Scientist: The target is a PqqD family protein from Microbacterium: MSIGVAPSVGVEIADDAVYAAALPDGPIIVLRDSAQLIWQEAVGRERDQAIAAIAGLTGEAEGAISGPFHAFVDELVALGLLRED

The starting nanobody, numbered sequentially along its chain, is: QVQLVESGGGLVQAGGSLRLSCAASGRTSSIDAMGWFRQAPGKEREFVAAISWSDGSTYYADSVKGRFTISRDNAKNTVYLQMNSLKPEDTAVYYCAAAVIIPSGRYPIIIEYWGQGTQVTVSS

Predicted complex (target, then binder):
Amino acid sequence: MSIGVAPSVGVEIADDAVYAAALPDGPIIVLRDSAQLIWQEAVGRERDQAIAAIAGLTGEAEGAISGPFHAFVDELVALGLLRED
Amino acid sequence: QVQLVESGGGLVQAGGSLRLSCAASGRTSSIDAMGWFRQAPGKEREFVAAISWSDGSTYYADSVKGRFTISRDNAKNTVYLQMNSLKPEDTAVYYCAAAVIIPSGRYPIIIEYWGQGTQVTVSS
Repeated sequence: MSIGVAPSVGVEIADDAVYAAALPDGPIIVLRDSAQLIWQEAVGRERDQAIAAIAGLTGEAEGAISGPFHAFVDELVALGLLRED
Repeated sequence: QVQLVESGGGLVQAGGSLRLSCAASGRTSSIDAMGWFRQAPGKEREFVAAISWSDGSTYYADSVKGRFTISRDNAKNTVYLQMNSLKPEDTAVYYCAAAVIIPSGRYPIIIEYWGQGTQVTVSS
């Protein structure tokens, strides 16, 4: 399954953060640093592909990335900001 | 799914008091901390105060210590900022923020939620 932005979510990607909101009434969500990197590498990819890409960019082992990665994506799916198809 | 609703801003004379409220609703069980930031015209947004959701520990910027008190009502998922001895320098838009923190070995992953802000104006 590929990770995507959920329906009715507005996203703006800036140099230092990702800003997202579930429209019309959701709060503004801000993702910086590690959270920004994970969002940007995850959208449009399968989880395993995203984990591999992040490992390549950061030099961290995939085993160190996978747990936090899954927790992050699970949280954003539960919040209605991401979905998997 | 998490919503933050701010209230309590307004106009007050120097030396006066205001109490800001921020109610969190929706999927609030994952919130690890809530707090307040402020932004005056032409200045960067600055930290004001925060409270840990787990143990109630409080944190304050030096500029507000002794004058502002942050507190929470866990039953209502609401955080309050009691602002006393207000100064014109406290004039700003005050933003409620909430954080979900995902532990990571090297760098924690932080999801920040921001309210729309409430204006506080302190006249001299």

Where does it sit?

Colleague: Mainly its CDR3 loop covers the target's strand from Ile28 to Leu31 and the neighbouring helices, around Ala35 and Phe72. All structures and binding outcomes here come from computation, not measurement.

Scientist: What happens with isoleucine 102 to phenylalanine plus tyrosine 113 to arginine, in CDR3?

Colleague: Predicted binding is greatly reduced. Ile102 rests on target Ala71 and Phe72, and Tyr113 on target Ile29 and Leu79, while the mutant has no reliable placement. Bulk or charge could disturb these nonpolar contacts.

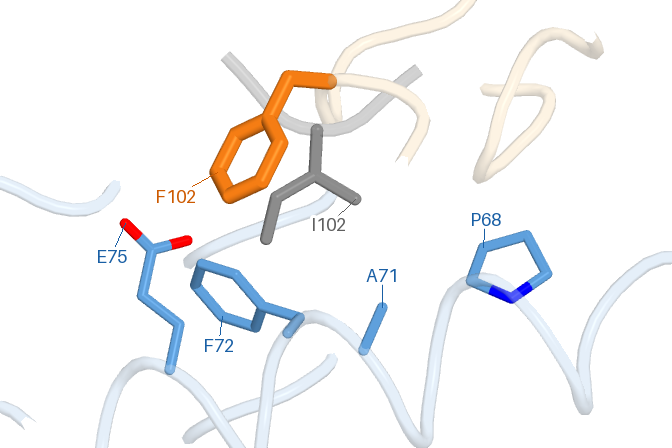
Isoleucine 102 to phenylalanine near target Ala71 and Phe72, with the old side chain gray, the new orange and target residues blue. Each close-up shows one of several predicted models, with close polar atoms joined by dashes; the description keeps to bonds found in a majority of the models.

Scientist: And isoleucine 109 to methionine?

Colleague: It is predicted to be very damaging. Ile109 nestles among target Ala35, Ile38, Pro68 and Phe72. Methionine is also hydrophobic, yet no clear pose emerges, suggesting that the branched shape matters.

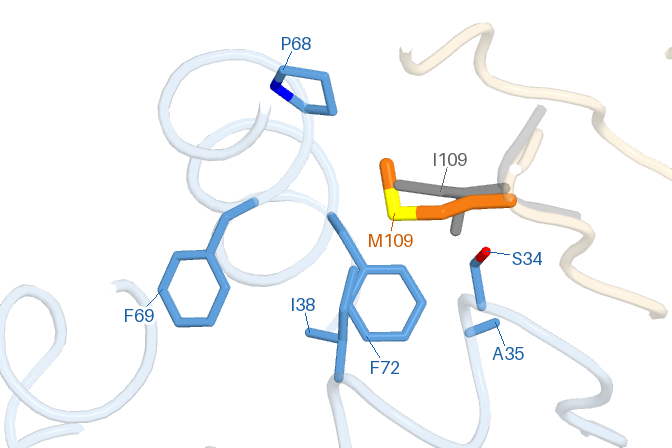
Isoleucine 109 to methionine near target Ala35, Ile38 and Phe72.

Scientist: Isoleucine 102 to valine, with arginine 106 to phenylalanine?

Colleague: This mutant is far less likely to bind, by the model. Valine offers target Ala71 and Phe72 less surface, and phenylalanine cannot keep Arg106's salt bridge to target Glu60. Either might explain the uncertain docking.

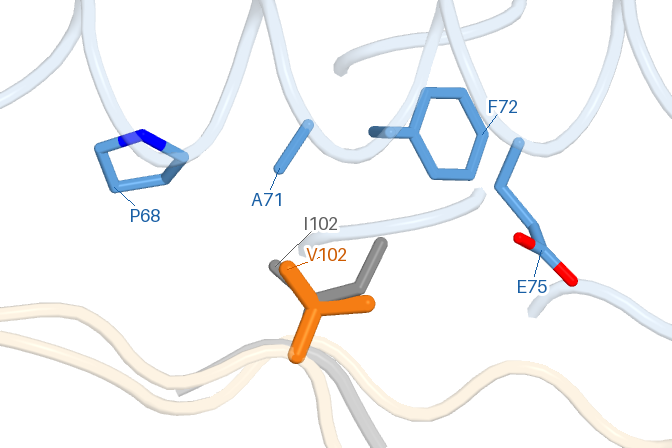
Isoleucine 102 to valine near target Ala71 and Phe72.

Scientist: Isoleucine 110 to leucine, with isoleucine 111 to tryptophan?

Colleague: The pair is predicted to impair binding severely. Ile110 only grazes the target, whereas Ile111 lies against its Leu31, Phe72 and Glu75. Tryptophan may be too large there, though the swaps can't be separated.

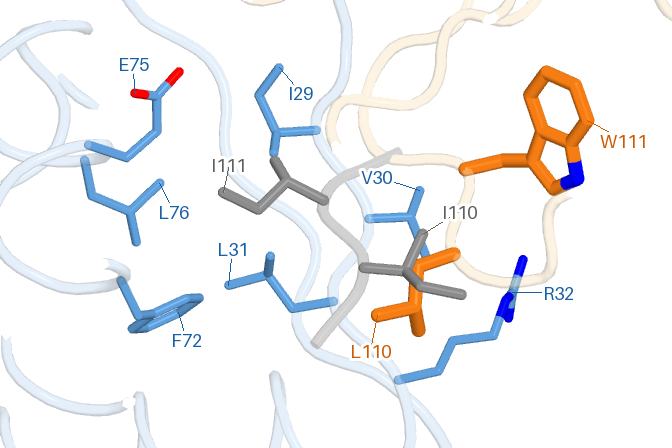
Isoleucine 110 to leucine and isoleucine 111 to tryptophan, overlaid on the parent's pose near target Leu31 and Phe72.

Scientist: What about glutamate 112 to glutamine, with tyrosine 113 to arginine?

Colleague: Predicted binding is sharply reduced. Glu112 pairs its backbone with target Val30 and its charge with target Arg32. The mutant, which finds no settled position, loses that charge and puts a positive one beside a hydrophobic patch.

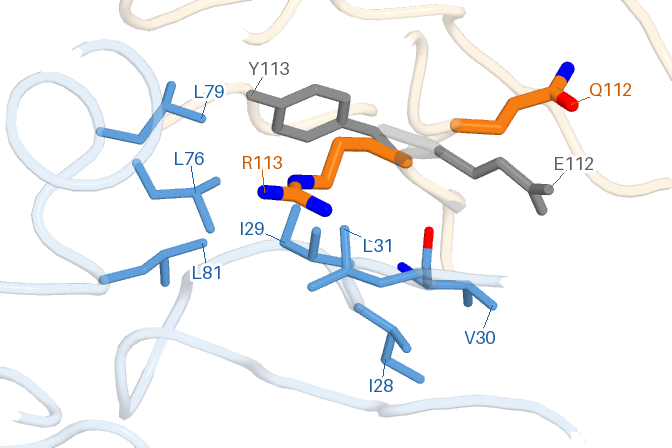
Glutamate 112 to glutamine and tyrosine 113 to arginine, overlaid on the parent's pose near target Ile29, Val30 and Leu79.

Scientist: Isoleucine 110 to serine, with isoleucine 111 to leucine?

Colleague: They are predicted to be highly damaging. Leucine may fit target Leu31 and Phe72 poorly, or serine may loosen the loop. With no dependable pose, both remain guesses.

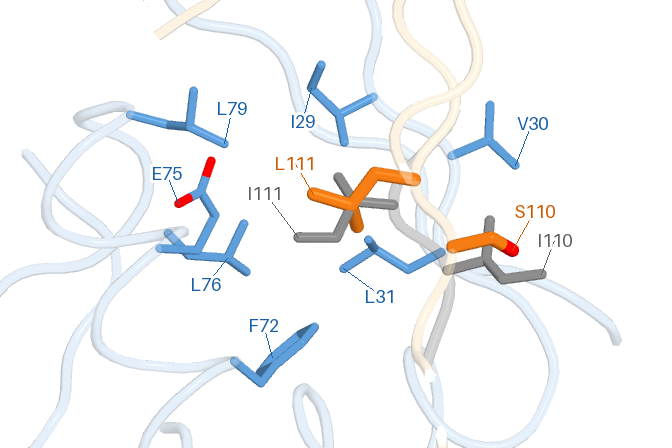
Isoleucine 110 to serine and isoleucine 111 to leucine near target Leu31 and Phe72.

Scientist: Isoleucine 109 to lysine?

Colleague: That is predicted to impair binding heavily. Keeping the parent's pose would probably bury a charge beside target Ile38 and Phe72, and no convincing alternative appears.

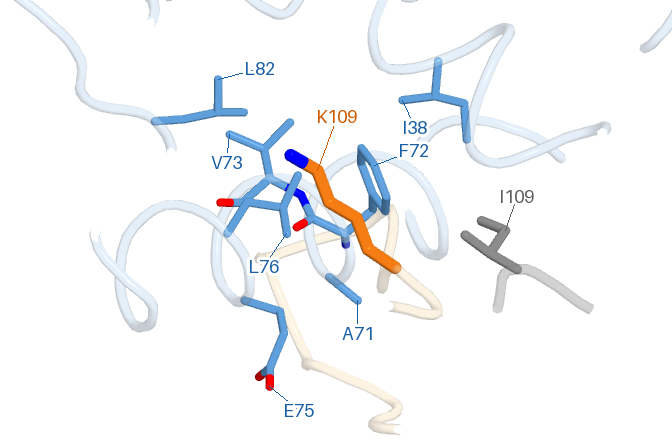
Isoleucine 109 to lysine, overlaid on the parent's pose near target Ile38 and Phe72.

Scientist: And isoleucine 109 to serine?

Colleague: Again, predicted binding is much reduced. Small, polar serine would presumably leave the same hollow unfilled. With methionine and lysine, this points to a need for both shape and hydrophobicity.

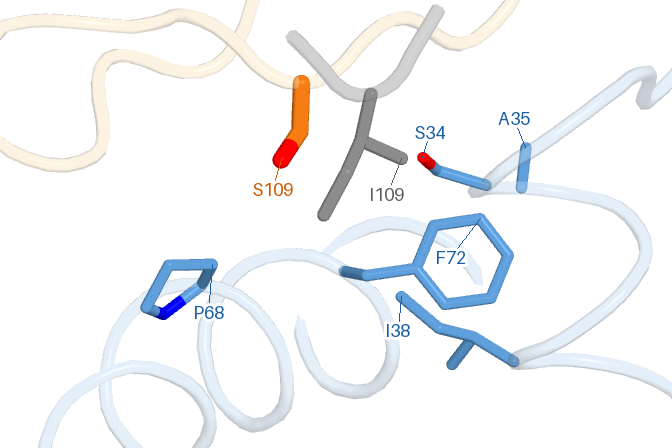
Isoleucine 109 to serine, overlaid on the parent's pose near target Ala35, Ile38 and Phe72.

Scientist: How does glutamate 112 to glutamine fare alone?

Colleague: By the model, it is much less likely to bind. Glutamine keeps the size and could still pair its backbone with target Val30, so the lost salt bridge to target Arg32 is the likely cause. This swap alone could account for the earlier pair's result.

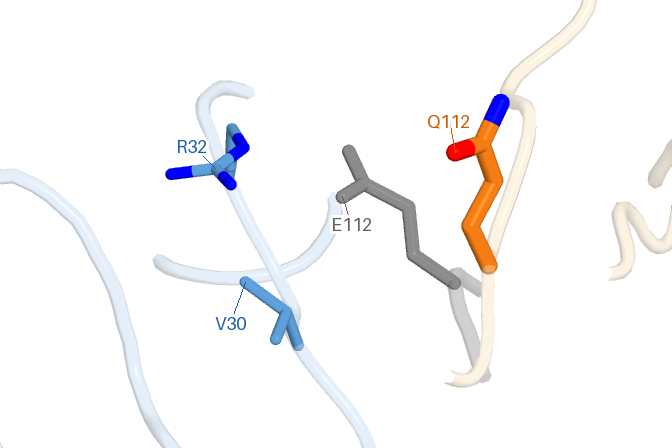
Glutamate 112 to glutamine, overlaid on the parent's pose near target Val30 and Arg32.

Scientist: Serine 104 to arginine?

Colleague: It is predicted to be severely damaging. Ser104, in CDR3, sits against target Pro68, and the mutant has no stable placement. A long, charged side chain may not fit.

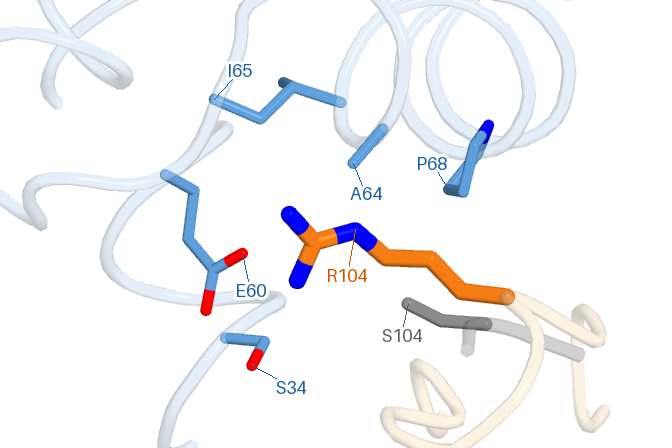
Serine 104 to arginine near target Ile65 and Pro68.

Scientist: Tyrosine 107 to aspartate?

Colleague: This is predicted to improve binding, and the mutant becomes the parent sequence. Both residues merely brush target Ser34, so contacts don't explain the gain. A small polar group may suit this edge of CDR3.

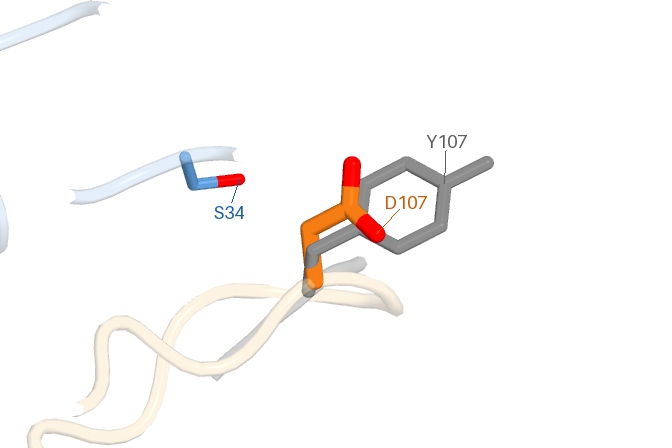
Tyrosine 107 to aspartate near target Ser34.

Scientist: Aspartate 107 to threonine, with glutamate 112 to histidine?

Colleague: Predicted binding is greatly reduced, and the pose becomes uncertain. Both negative charges go, including the partner of target Arg32. That echoes the glutamine result, though threonine may contribute.

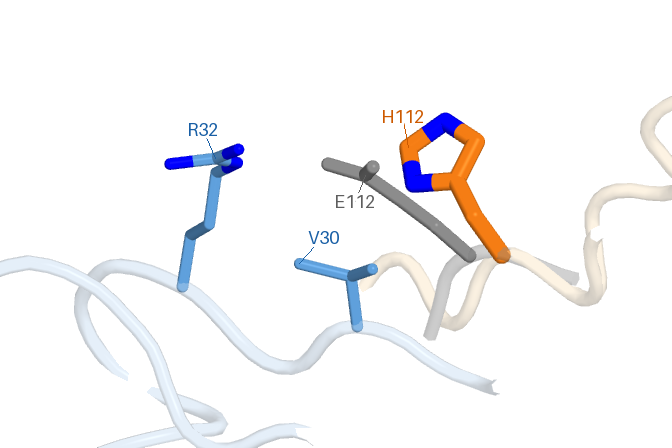
Glutamate 112 to histidine near target Val30 and Arg32.

Scientist: Arginine 27 to serine, in CDR1?

Colleague: Predicted binding is essentially unchanged, so the parent sequence stays. Arg27 now rests only on target Ala78, its starting salt bridge to target Glu75 already gone. Serine makes no lasting contact, and binder Ser29 replaces Ser30 in hydrogen bonding to Glu75. The arginine seems dispensable.

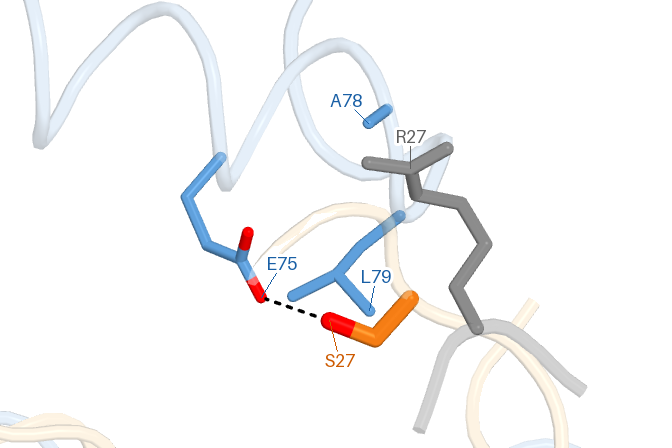
Arginine 27 to serine near target Glu75 and Ala78.

Scientist: Isoleucines 102 and 111, both to leucine?

Colleague: The mutant is far less likely to bind, by the model. Both isoleucines press on target Phe72, with Ile111 also reaching target Leu31 and Leu76. Leucine only moves a branch, so shape probably matters at one or both positions.

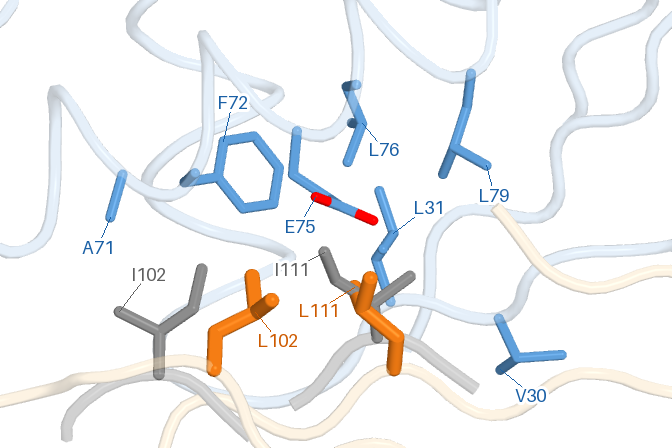
Isoleucines 102 and 111 to leucine near target Leu31, Ala71 and Phe72.

Scientist: Arginine 27 to leucine, with proline 103 to methionine?

Colleague: Together they are predicted to be advantageous, and both enter the parent sequence. Leu27 has no persistent contact, but Met103 leans on target Pro68, which proline only skimmed, while binder Ser104 lets go of it. Binder Thr28 meets target Ala78 and takes over Ser30's hydrogen bond to target Glu75, and binder Val2 reaches target Pro27. Neither swap can be credited alone.

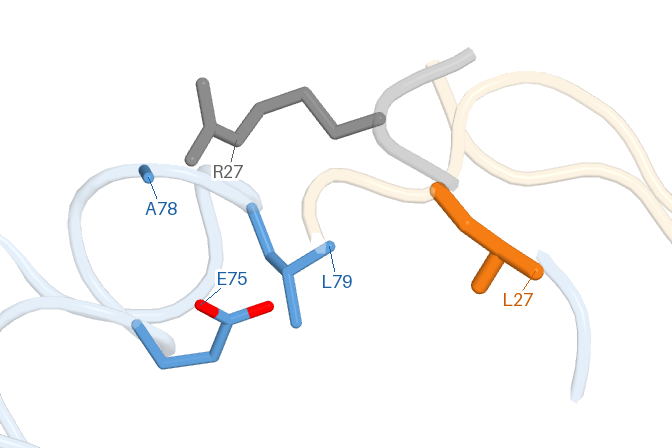
Arginine 27 to leucine near target Glu75, Ala78 and Leu79.

Scientist: Serine 29 to phenylalanine, in CDR1?

Colleague: That is predicted to impair binding strongly. Ser29 hydrogen bonds to target Glu75, whereas phenylalanine just lies against it. Trading a hydroxyl for a nonpolar ring beside a carboxylate probably outweighs binder Val2's new contact with target Leu79.

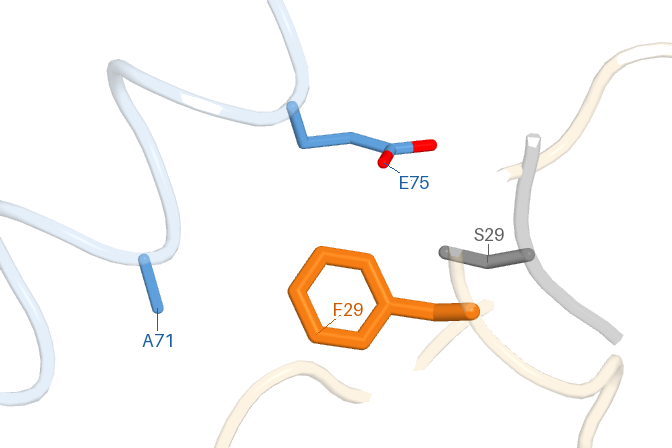
Serine 29 to phenylalanine near target Ala71 and Glu75.

Scientist: Tyrosine 113 to leucine?

Colleague: Predicted binding is improved, and the swap is kept. Tyr113 by now touches only target Ile29, while leucine adds target Pro27. Binder Val2, Val100 and Ile102 gain contacts with target Leu79, Glu75 and Pro68, respectively. Binder Thr28 and Ile102 leave Glu75, and Met103 leaves Pro68. The smaller side chain may let the surfaces settle together.

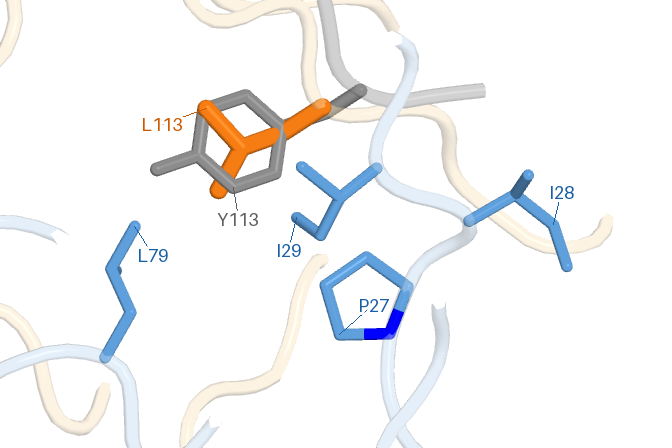
Tyrosine 113 to leucine near target Pro27 and Ile29.

Scientist: Which design is best overall?

Colleague: The one carrying Leu27, Met103, Asp107 and Leu113. Its predicted binding is greatly improved over the start, with a confidently modelled interface: QVQLVESGGGLVQAGGSLRLSCAASGLTSSIDAMGWFRQAPGKEREFVAAISWSDGSTYYADSVKGRFTISRDNAKNTVYLQMNSLKPEDTAVYYCAAAVIIMSGRDPIIIELWGQGTQVTVSS

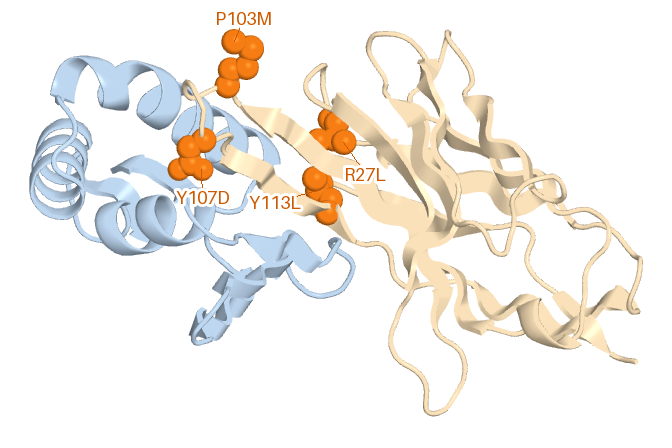
The final complex, with the target pale blue, the binder pale orange and changed side chains as orange spheres.

Scientist: So what does this target want?

Colleague: The predictions favor branched hydrophobic side chains around target Phe72: isoleucine at binder 109 and probably at 102 and 111, which change only in paired swaps. They favor binder Glu112 opposite target Arg32, with the backbones of Glu112 and Trp114 hydrogen bonded to the target's strand.

At the edges, they prefer leucine at binder 113 against target Pro27 and Ile29, aspartate at 107, which ends up hydrogen bonded to target Ser34, and small CDR1 hydroxyls near target Glu75. They argue against reshaping the isoleucine cluster, neutralizing 112, or putting bulky residues at 29 or 104.